Biochemist: The target is the Sphingobacteriaceae protein annotated "Transcription activator effector binding": MKNQIIHSFPVIGITVRTSNADGSAAKDIPELWDRFWSANIAAQIPGVISNDVYSIYTAYDGDYTQPYTTLIGYRVENLDHIPEGLSGLLIEGGSYQQRSVKGNLLKGVVFDAWVDIWNSDIPRAYTSDFEVYGEKAQNPEDAVVDIYLSVKL

The starting nanobody, numbered sequentially, is: QVQLVESGGGLVQAGGSLRLSCAASGFRFSIHIMYWYRQAPGKEREWVAAIFPNSDVTRYADSVKGRFTISRDNAKNTVYLQMNSLKPEDTAVYYCNVDLASSYLPGFEYWGQGTQVTVSA

The predicted pose of the binder on its target:
């Protein structure tokens, strides 16, 4: 794990409002991924500057036990033109704790990492947190996914 | 293998109380969110309550707030649902549940066999 300063950056994608408390996240988030691929959302996003796919957790009503918004999308040049049906988000600059998760996406390696995070003493800021699915994540049976947690100081 | 076994259901008069238990095994119980759901005849299964592993944070459906209390005993790998001021509308099969998969894995649905709660007028 390592801390780093990340400058703010814009993303465009599709969103869902969800919660861990009522079990809706376990249905809403997979459905958002299915929509992302099946509706070819990537082709609808203007000004994409990276092929990395971002899964972003944001707009927390407090912490991970309360409602939040999930966005799946791409990093873009700016938020000047957001297509109808899509959402824009400016990821807040600040301190982030980064960790890499390696394993089989189909066996829940990313979910297991979040369980560990939830049970940790990490001083989370709960601004925005995100997963980066880049070149090393292309084989789902042996993927590397980077998780960035917004932290205080 | 994951197992969830509910117990404590029964017949009770309106205004009465019941305490449900769910014995869990086959996973690291103490680090996972535990849930109660219920399914009334002819209706979809609906969420009732959740208890988070750290901080004893609990959450409830609006229909049960103030009447139901979820709790856990990590030493016994057991989650409980104390149901007070029961109404005929609470009549349902009650299930406990745990989410053990990432948001990408649909095979995380670990359910018990359920326990029947019947509230007479």
């Amino acid at each position: 794990m390592k801390n780093q300063i990340i400058h703010s950056f814009p993303v465009i994608g599709i969103t869902v409002r969800t919660s861990n408390a009522d079990g809706s996240a376990a249905k809403d988030i997979p459905e958002l991924w299915d929509r992302f691929w099946s509706a070819n959302i990537a082709a609808q996003i203007p000004g994409v500057i990276s092929n990395d796919v971002y899964s972003i957790y944001t707009a927390y009503d407090g912490d991970y036990t309360q409602p939040y918004t999930t966005l799946i999308g791409y990093r873009v040049e700016n938020l000047d033109h957001i297509p109808e049906g899509l959402s824009g988000l400016l990821i807040e600059g600040g301190s982030y704790q980064q960790r890499s998760v390696k394993g089989n996406l189909l066996k829940g390696v990313v979910f297991d990492a979040w369980v560990d995070i939830w049970n940790s003493d990490i001083p989370r800021a709960y601004t925005s947190d995100f997963e980066v699915y880049g070149e090393k994540a292309q084989n789902p049976e042996d993927a590397v996914v980077d998780i960035y947690l917004s932290v205080k100081l | 293998q994951v197992q969830l076994v509910e117990s404590g259901g029964g017949l009770v008069q309106a205004g009465g109380s019941l305490r449900l238990s769910c014995a869990a095994s086959g996973f690291r119980f103490s680090i996972h969110i535990m849930y109660w759901y219920r399914q009334a005849p002819g209706k979809e299964r609906e969420w009732v309550a959740a208890i988070f592993p750290n901080s004893d944070v609990t959450r409830y459906a609006d229909s049960v707030k103030g009447r139901f209390t979820i709790s856990r005993d990590n030493a016994k790998n057991t989650v409980y649902l104390q149901m007070n001021s029961l109404k005929p509308e609470d009549t349902a099969v009650y299930y406990c549940n745990v989410d053990l998969a990432s948001s990408y894995l649909p095979g995380f649905e670990y359910w018990g066999q359920g326990t029947q709660v019947t509230v007479s007028a």

Structural biologist: Every structure and outcome here is a computed prediction, with no binding measurements behind it.

Biochemist: For the first trial, would swapping the starting design for A50N+N54Q+S103F improve our hit?

Structural biologist: No, a large predicted setback. In the binder's CDR2, Ala50 rests against target Ala21 and Asn54 hydrogen-bonds to target Asn119, while Ser103 in CDR3 only grazes the surface. All three replacements add bulk, so crowding is plausible, but the variant has no reliable pose to examine.

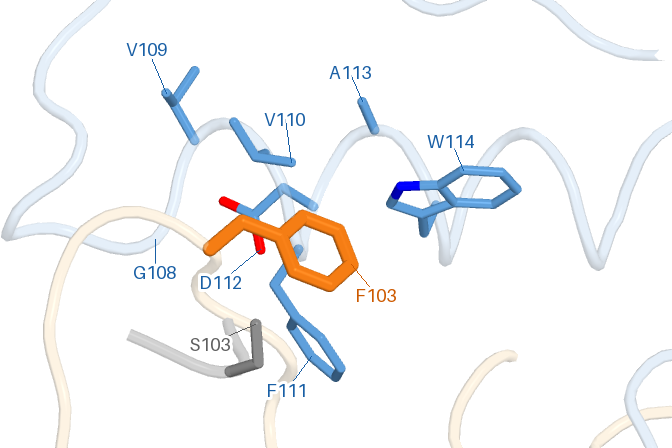
S103F with target Val110, Phe111 and Trp114; close-ups show old side chains gray, new ones orange and target residues blue. Only one of the repeated predictions is pictured each time, with dashes for its possible hydrogen bonds; the discussion ignores those that don't recur across predictions.

Biochemist: Is binding lost with F108Y?

Structural biologist: No, it's predicted to be gained, and this becomes the parent, the design we build on. CDR3's Phe108 skims target Ala26, whereas tyrosine makes no lasting contact. Binder Asn54 gains a hydrogen bond to target Tyr64, so the benefit may be indirect.

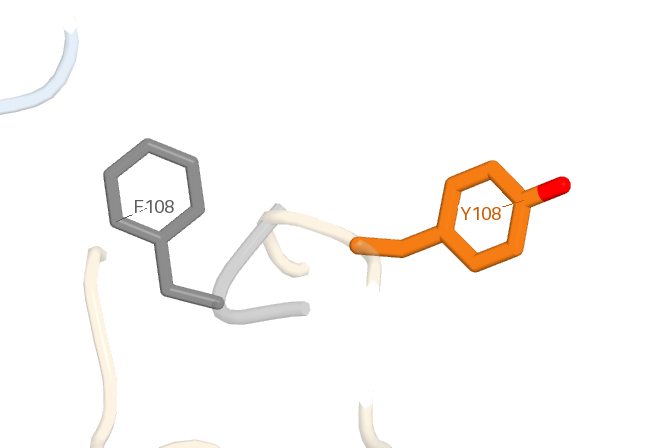
F108Y, with no target residue near enough to draw.

Biochemist: Is L100I+S102L+S103Y a better binder than the parent?

Structural biologist: No, it's predicted to be far poorer. These CDR3 residues lightly touch target Leu106, Lys107 and Phe111. The variant finds no convincing placement; perhaps the loop cannot accommodate two larger side chains where the serines sit.

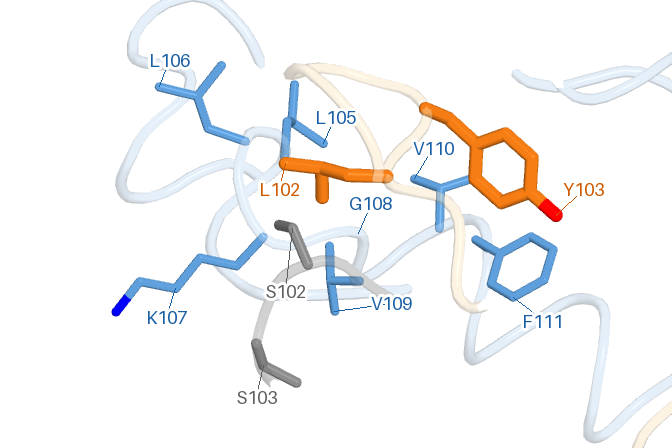
S103Y and S102L with target Leu106, Lys107 and Phe111.

Biochemist: Should F52Y+R59E+S102G be considered a gain-of-binding variant?

Structural biologist: No, it loses heavily in the prediction, and its pose is uncertain. In the parent's CDR2, Phe52 lies against target Asn20, Ala21, Tyr64 and Thr65, and Arg59 hydrogen-bonds to Thr65. An added hydroxyl or a reversed charge could disturb that patch, though neither is separated from the CDR3 glycine.

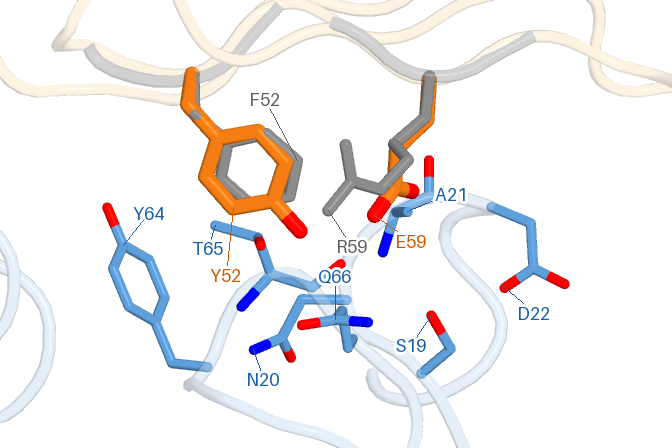
F52Y and R59E with target Asn20, Ala21, Tyr64 and Thr65.

Biochemist: I only have budget for variants that improve binding. Does I31Y qualify?

Structural biologist: It doesn't; predicted binding drops sharply. The CDR1 tyrosine keeps isoleucine's packing against target Val115 and Asn119, and the backbone hydrogen bond to Asn119. Elsewhere, binder Tyr104 gains target Trp33, but the binder loses Asn54's bond to Tyr64 and Ala101's contact with Gly108. Those shifts don't readily explain so large a drop.

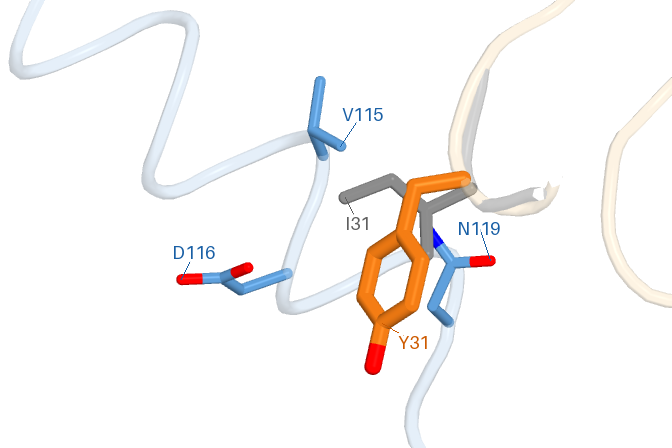
I31Y with target Val115, Asp116 and Asn119.

Biochemist: What does L100Y+S102Y+S103P do to the strength of the complex?

Structural biologist: It weakens it greatly, by prediction. Three marginal CDR3 contacts, around target Lys107 and Phe111, give way to no dependable pose. Two rings and a backbone-restricting proline may reshape the loop.

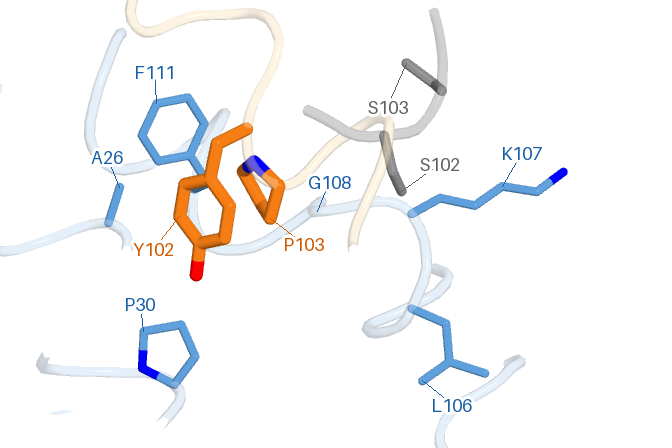
S102Y and S103P with target Leu106, Lys107 and Phe111.

Biochemist: Would swapping the parent for N54Q+R59S+A101P improve our hit?

Structural biologist: No, a predicted setback. Binder Gln54 keeps the hydrogen bond to target Tyr64 but loses the one to Trp118's backbone. Ser59, much shorter than arginine, gives up the bond to target Thr65 and hardly reaches Ala21. CDR3's position 101 trades target Gly108 for Phe111. The missing hydrogen bonds are a plausible cost.

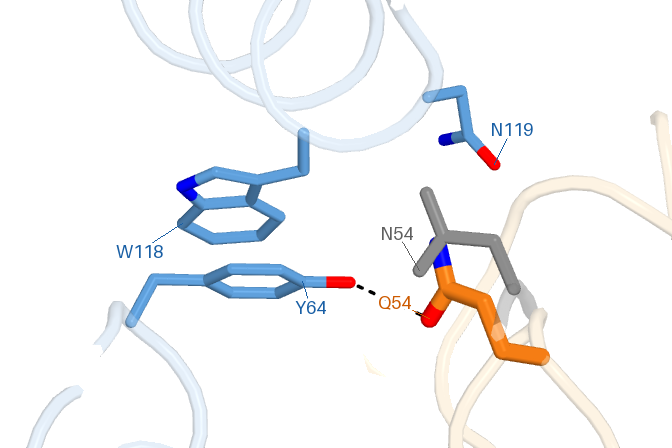
N54Q with target Tyr64, Trp118 and Asn119.

Biochemist: Is binding lost with Y35K?

Structural biologist: Yes, modelled binding declines steeply. CDR1's Tyr35 hydrogen-bonds to the backbone of target Asn20 and lies against Gly23. With lysine, no credible pose emerges. A flexible, charged chain probably cannot substitute for a flat ring holding a hydroxyl against that loop.

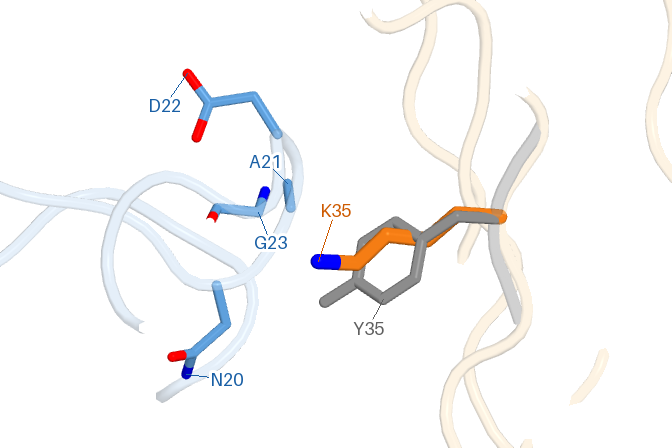
Y35K with target Asn20, Ala21, Asp22 and Gly23.

Biochemist: Is I31Y+H32L+S102Y a better binder than the parent?

Structural biologist: Yes, it's the better binder in the prediction, and our new parent. Tyr31 keeps isoleucine's contacts, while neighboring Leu32 adds target Phe111 to histidine's contact with Val115, a good hydrophobic match. Unlike the glancing serine, binder Tyr102 hydrogen-bonds to target Asn20 and packs against Ala25, Ala26, Pro30 and Phe111. Binder Asp99 and Tyr104 also gain contacts, while Asn54 and Ala101 each lose one. I31Y fares badly alone and S102Y in another combination, so context evidently matters.

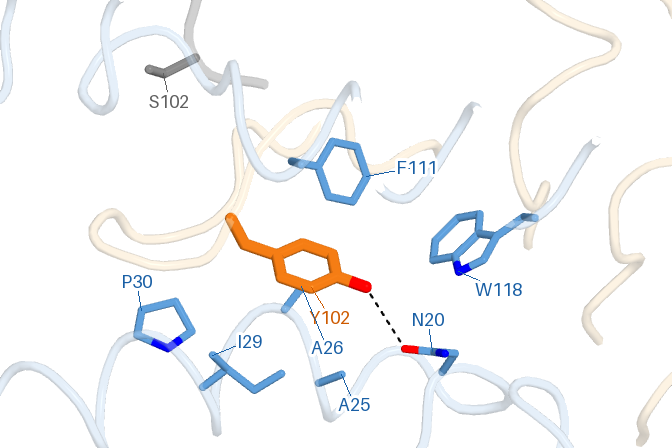
S102Y with target Asn20, Ala25, Ala26, Pro30 and Phe111.

Biochemist: Should R28K+L32Y+P53R be considered a gain-of-binding variant?

Structural biologist: No, it's computed to lose substantially, with no trustworthy pose. The replacements alter CDR1's Arg28, which forms a salt bridge with target Asp116, and Leu32's hydrophobic contact, and put a long charged chain at CDR2's Pro53. Any could be responsible.

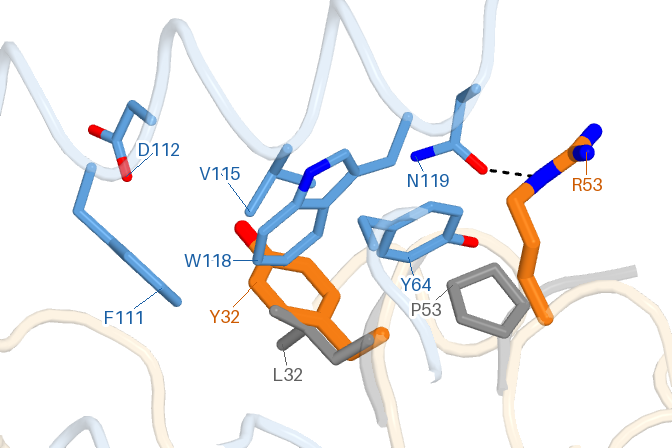
P53R and L32Y with target Tyr64, Phe111, Val115 and Asn119.

Biochemist: Does A50D+Y102G+E109W qualify for my budget?

Structural biologist: It doesn't; expected binding falls a long way, and the pose is unresolved. Aspartate puts charge where binder Ala50 meets target Ala21, near acidic Asp22, which may be unfavorable. Glycine removes Tyr102's ring, and tryptophan enlarges a CDR3 position that only brushes target Lys27. Their effects can't be separated.

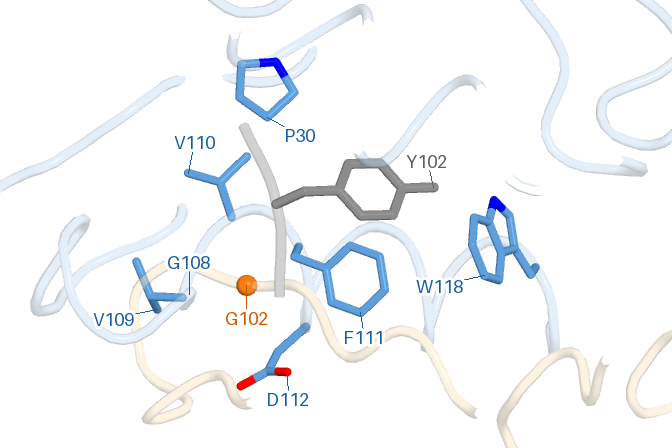
Y102G with target Pro30, Phe111 and Trp118.

Biochemist: What does L32K+Y35Q+L100Y do to the complex?

Structural biologist: It's predicted to weaken it severely, leaving no clear pose. Binder Lys32 brings charge to a position facing hydrophobic target Phe111 and Val115, and Tyr35 again loses its ring. Both look costly, though the bulkier CDR3 residue may contribute.

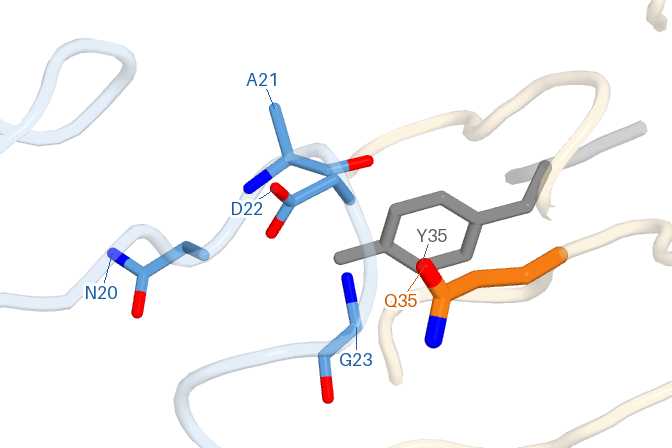
Y35Q with target Asn20, Ala21 and Gly23.

Biochemist: Would swapping the parent for Y31F+I33K+Y108N improve our hit?

Structural biologist: No, a major predicted setback, without a settled pose. Binder Tyr31 bonds through its backbone and Tyr108 has no stable target contact. I therefore suspect Lys33, which puts charge where CDR1's isoleucine meets target Trp118, but that is inference.

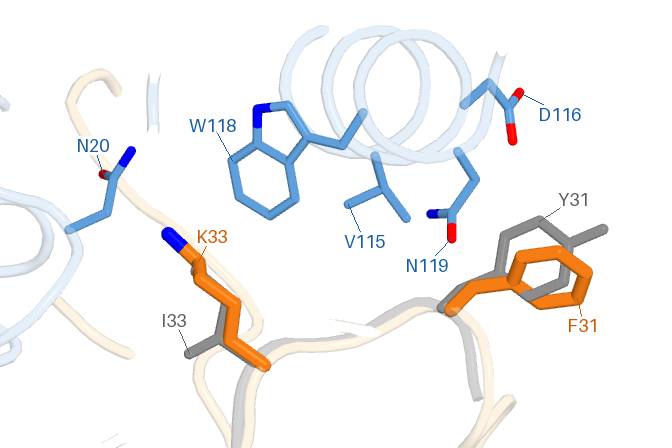
Y31F and I33K with target Val115, Trp118 and Asn119.

Biochemist: Is binding lost with L32Y+P53L+D99F?

Structural biologist: Yes, computed binding declines markedly. Binder Tyr32 retains its packing and adds a hydrogen bond to target Asp112, Leu53 packs against target Trp118 and Asn119, and CDR3's Phe99 keeps aspartate's contact with target Ala26. However, the Arg28 salt bridge and Ile33's contact with Trp118 disappear. The added bulk may displace CDR1.

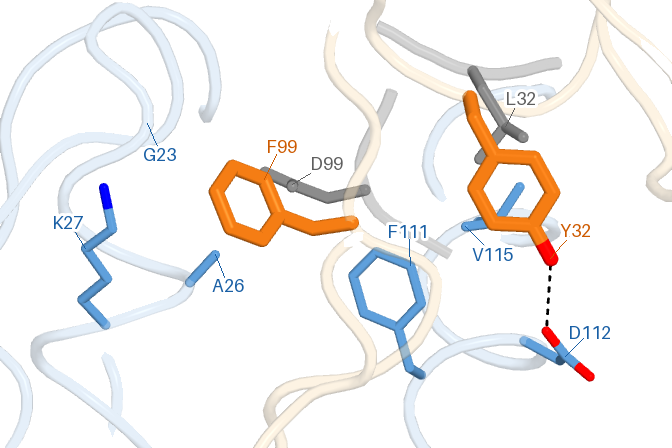
L32Y and D99F with target Ala26, Phe111, Asp112 and Val115.

Biochemist: Is L105F a better binder than the parent?

Structural biologist: No, they're predicted to be on par, so the parent stays. The CDR3 ring keeps contact with target Leu106 and adds the target's own Leu105, while binder Tyr102 loses target Pro30. The changes may cancel.

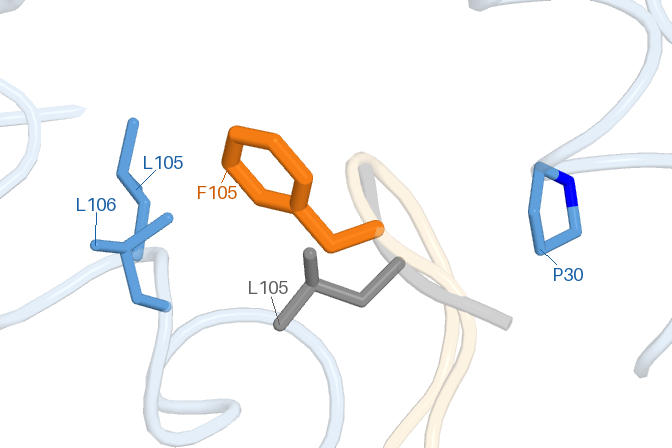
L105F with target Pro30, Leu105 and Leu106.

Biochemist: Should N54K+Y102G+Y104F be considered a gain-of-binding variant?

Structural biologist: Yes, it gains predicted binding and becomes the parent. Where binder Asn54 merely grazes target Trp118, lysine runs along Asn119 and Ser120 to form a salt bridge with Asp121. Gly102 surrenders tyrosine's hydrogen bond and most of its packing, so that ring is dispensable here. CDR3's position 104 moves from target Trp33, Leu105 and Tyr133 to hydrophobic Val110 and Phe111. Binder Pro53 and Arg59 gain contacts, and Asp99 loses one. No replacement can take sole credit.

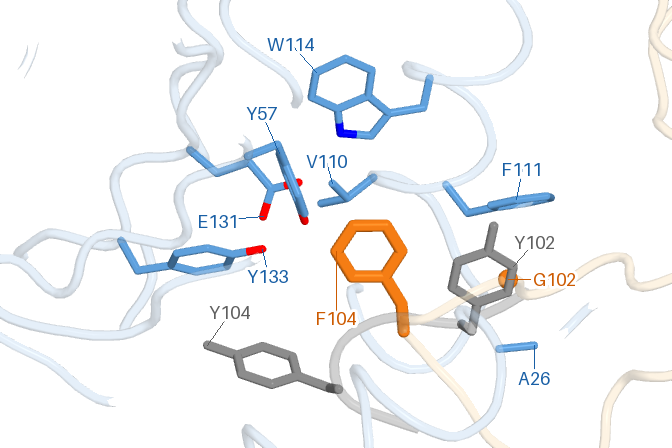
Y104F and Y102G with target Ala26, Val110, Phe111 and Tyr133.

Biochemist: Does F104Y qualify for my budget?

Structural biologist: It doesn't; predicted binding is flat, and we keep the parent. Tyrosine leaves target Val110 and Phe111 and just reaches Tyr133, while binder Leu105 picks up target Gly108. So phenylalanine alone probably doesn't explain the previous gain.

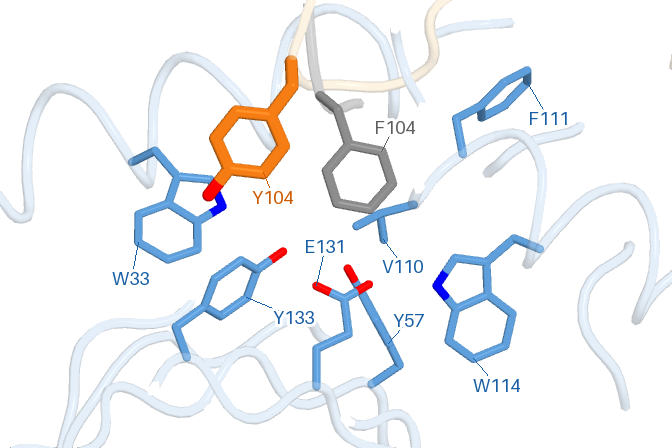
F104Y with target Val110, Phe111 and Tyr133.

Biochemist: Which design is best overall?

Structural biologist: The one carrying I31Y+H32L+N54K+S102G+Y104F+F108Y, predicted to bind far better than the start, with a confidently modelled interface: QVQLVESGGGLVQAGGSLRLSCAASGFRFSYLIMYWYRQAPGKEREWVAAIFPKSDVTRYADSVKGRFTISRDNAKNTVYLQMNSLKPEDTAVYYCNVDLAGSFLPGYEYWGQGTQVTVSA

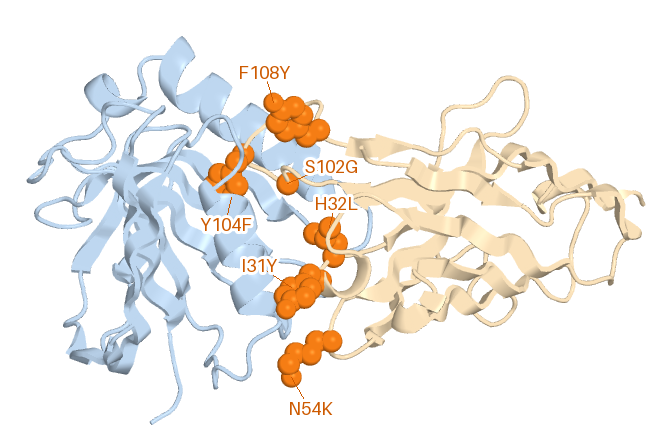
The final complex, target pale blue and binder pale orange, with side chains that differ from the start as orange spheres.

Biochemist: What does this target want from a binder?

Structural biologist: The predictions favor covering two regions. At the target's Asn20 to Gly23 loop, binder Tyr35, with framework Tyr37 and Trp47, supplies aromatic hydrogen-bond donors to the backbone. Small Ala50 sits against target Ala21, while Phe52, Val57 and Arg59 extend the contact to target Thr65.

Along the target's helix from Val110 to Asn119, they favor hydrophobic packing from binder Tyr31, Leu32, Ile33 and Pro53, with either phenylalanine or tyrosine tolerated at 104. Positive charges suit the flanks, binder Arg28 pairing with target Asp116 and Lys54 with Asp121.

They argue most directly against lysine in place of Tyr35. More tentatively, since these come from combined replacements, avoid charge at binder positions 32, 33 and 50, tyrosine at 32, losing Arg59, and several bulky CDR3 replacements at once.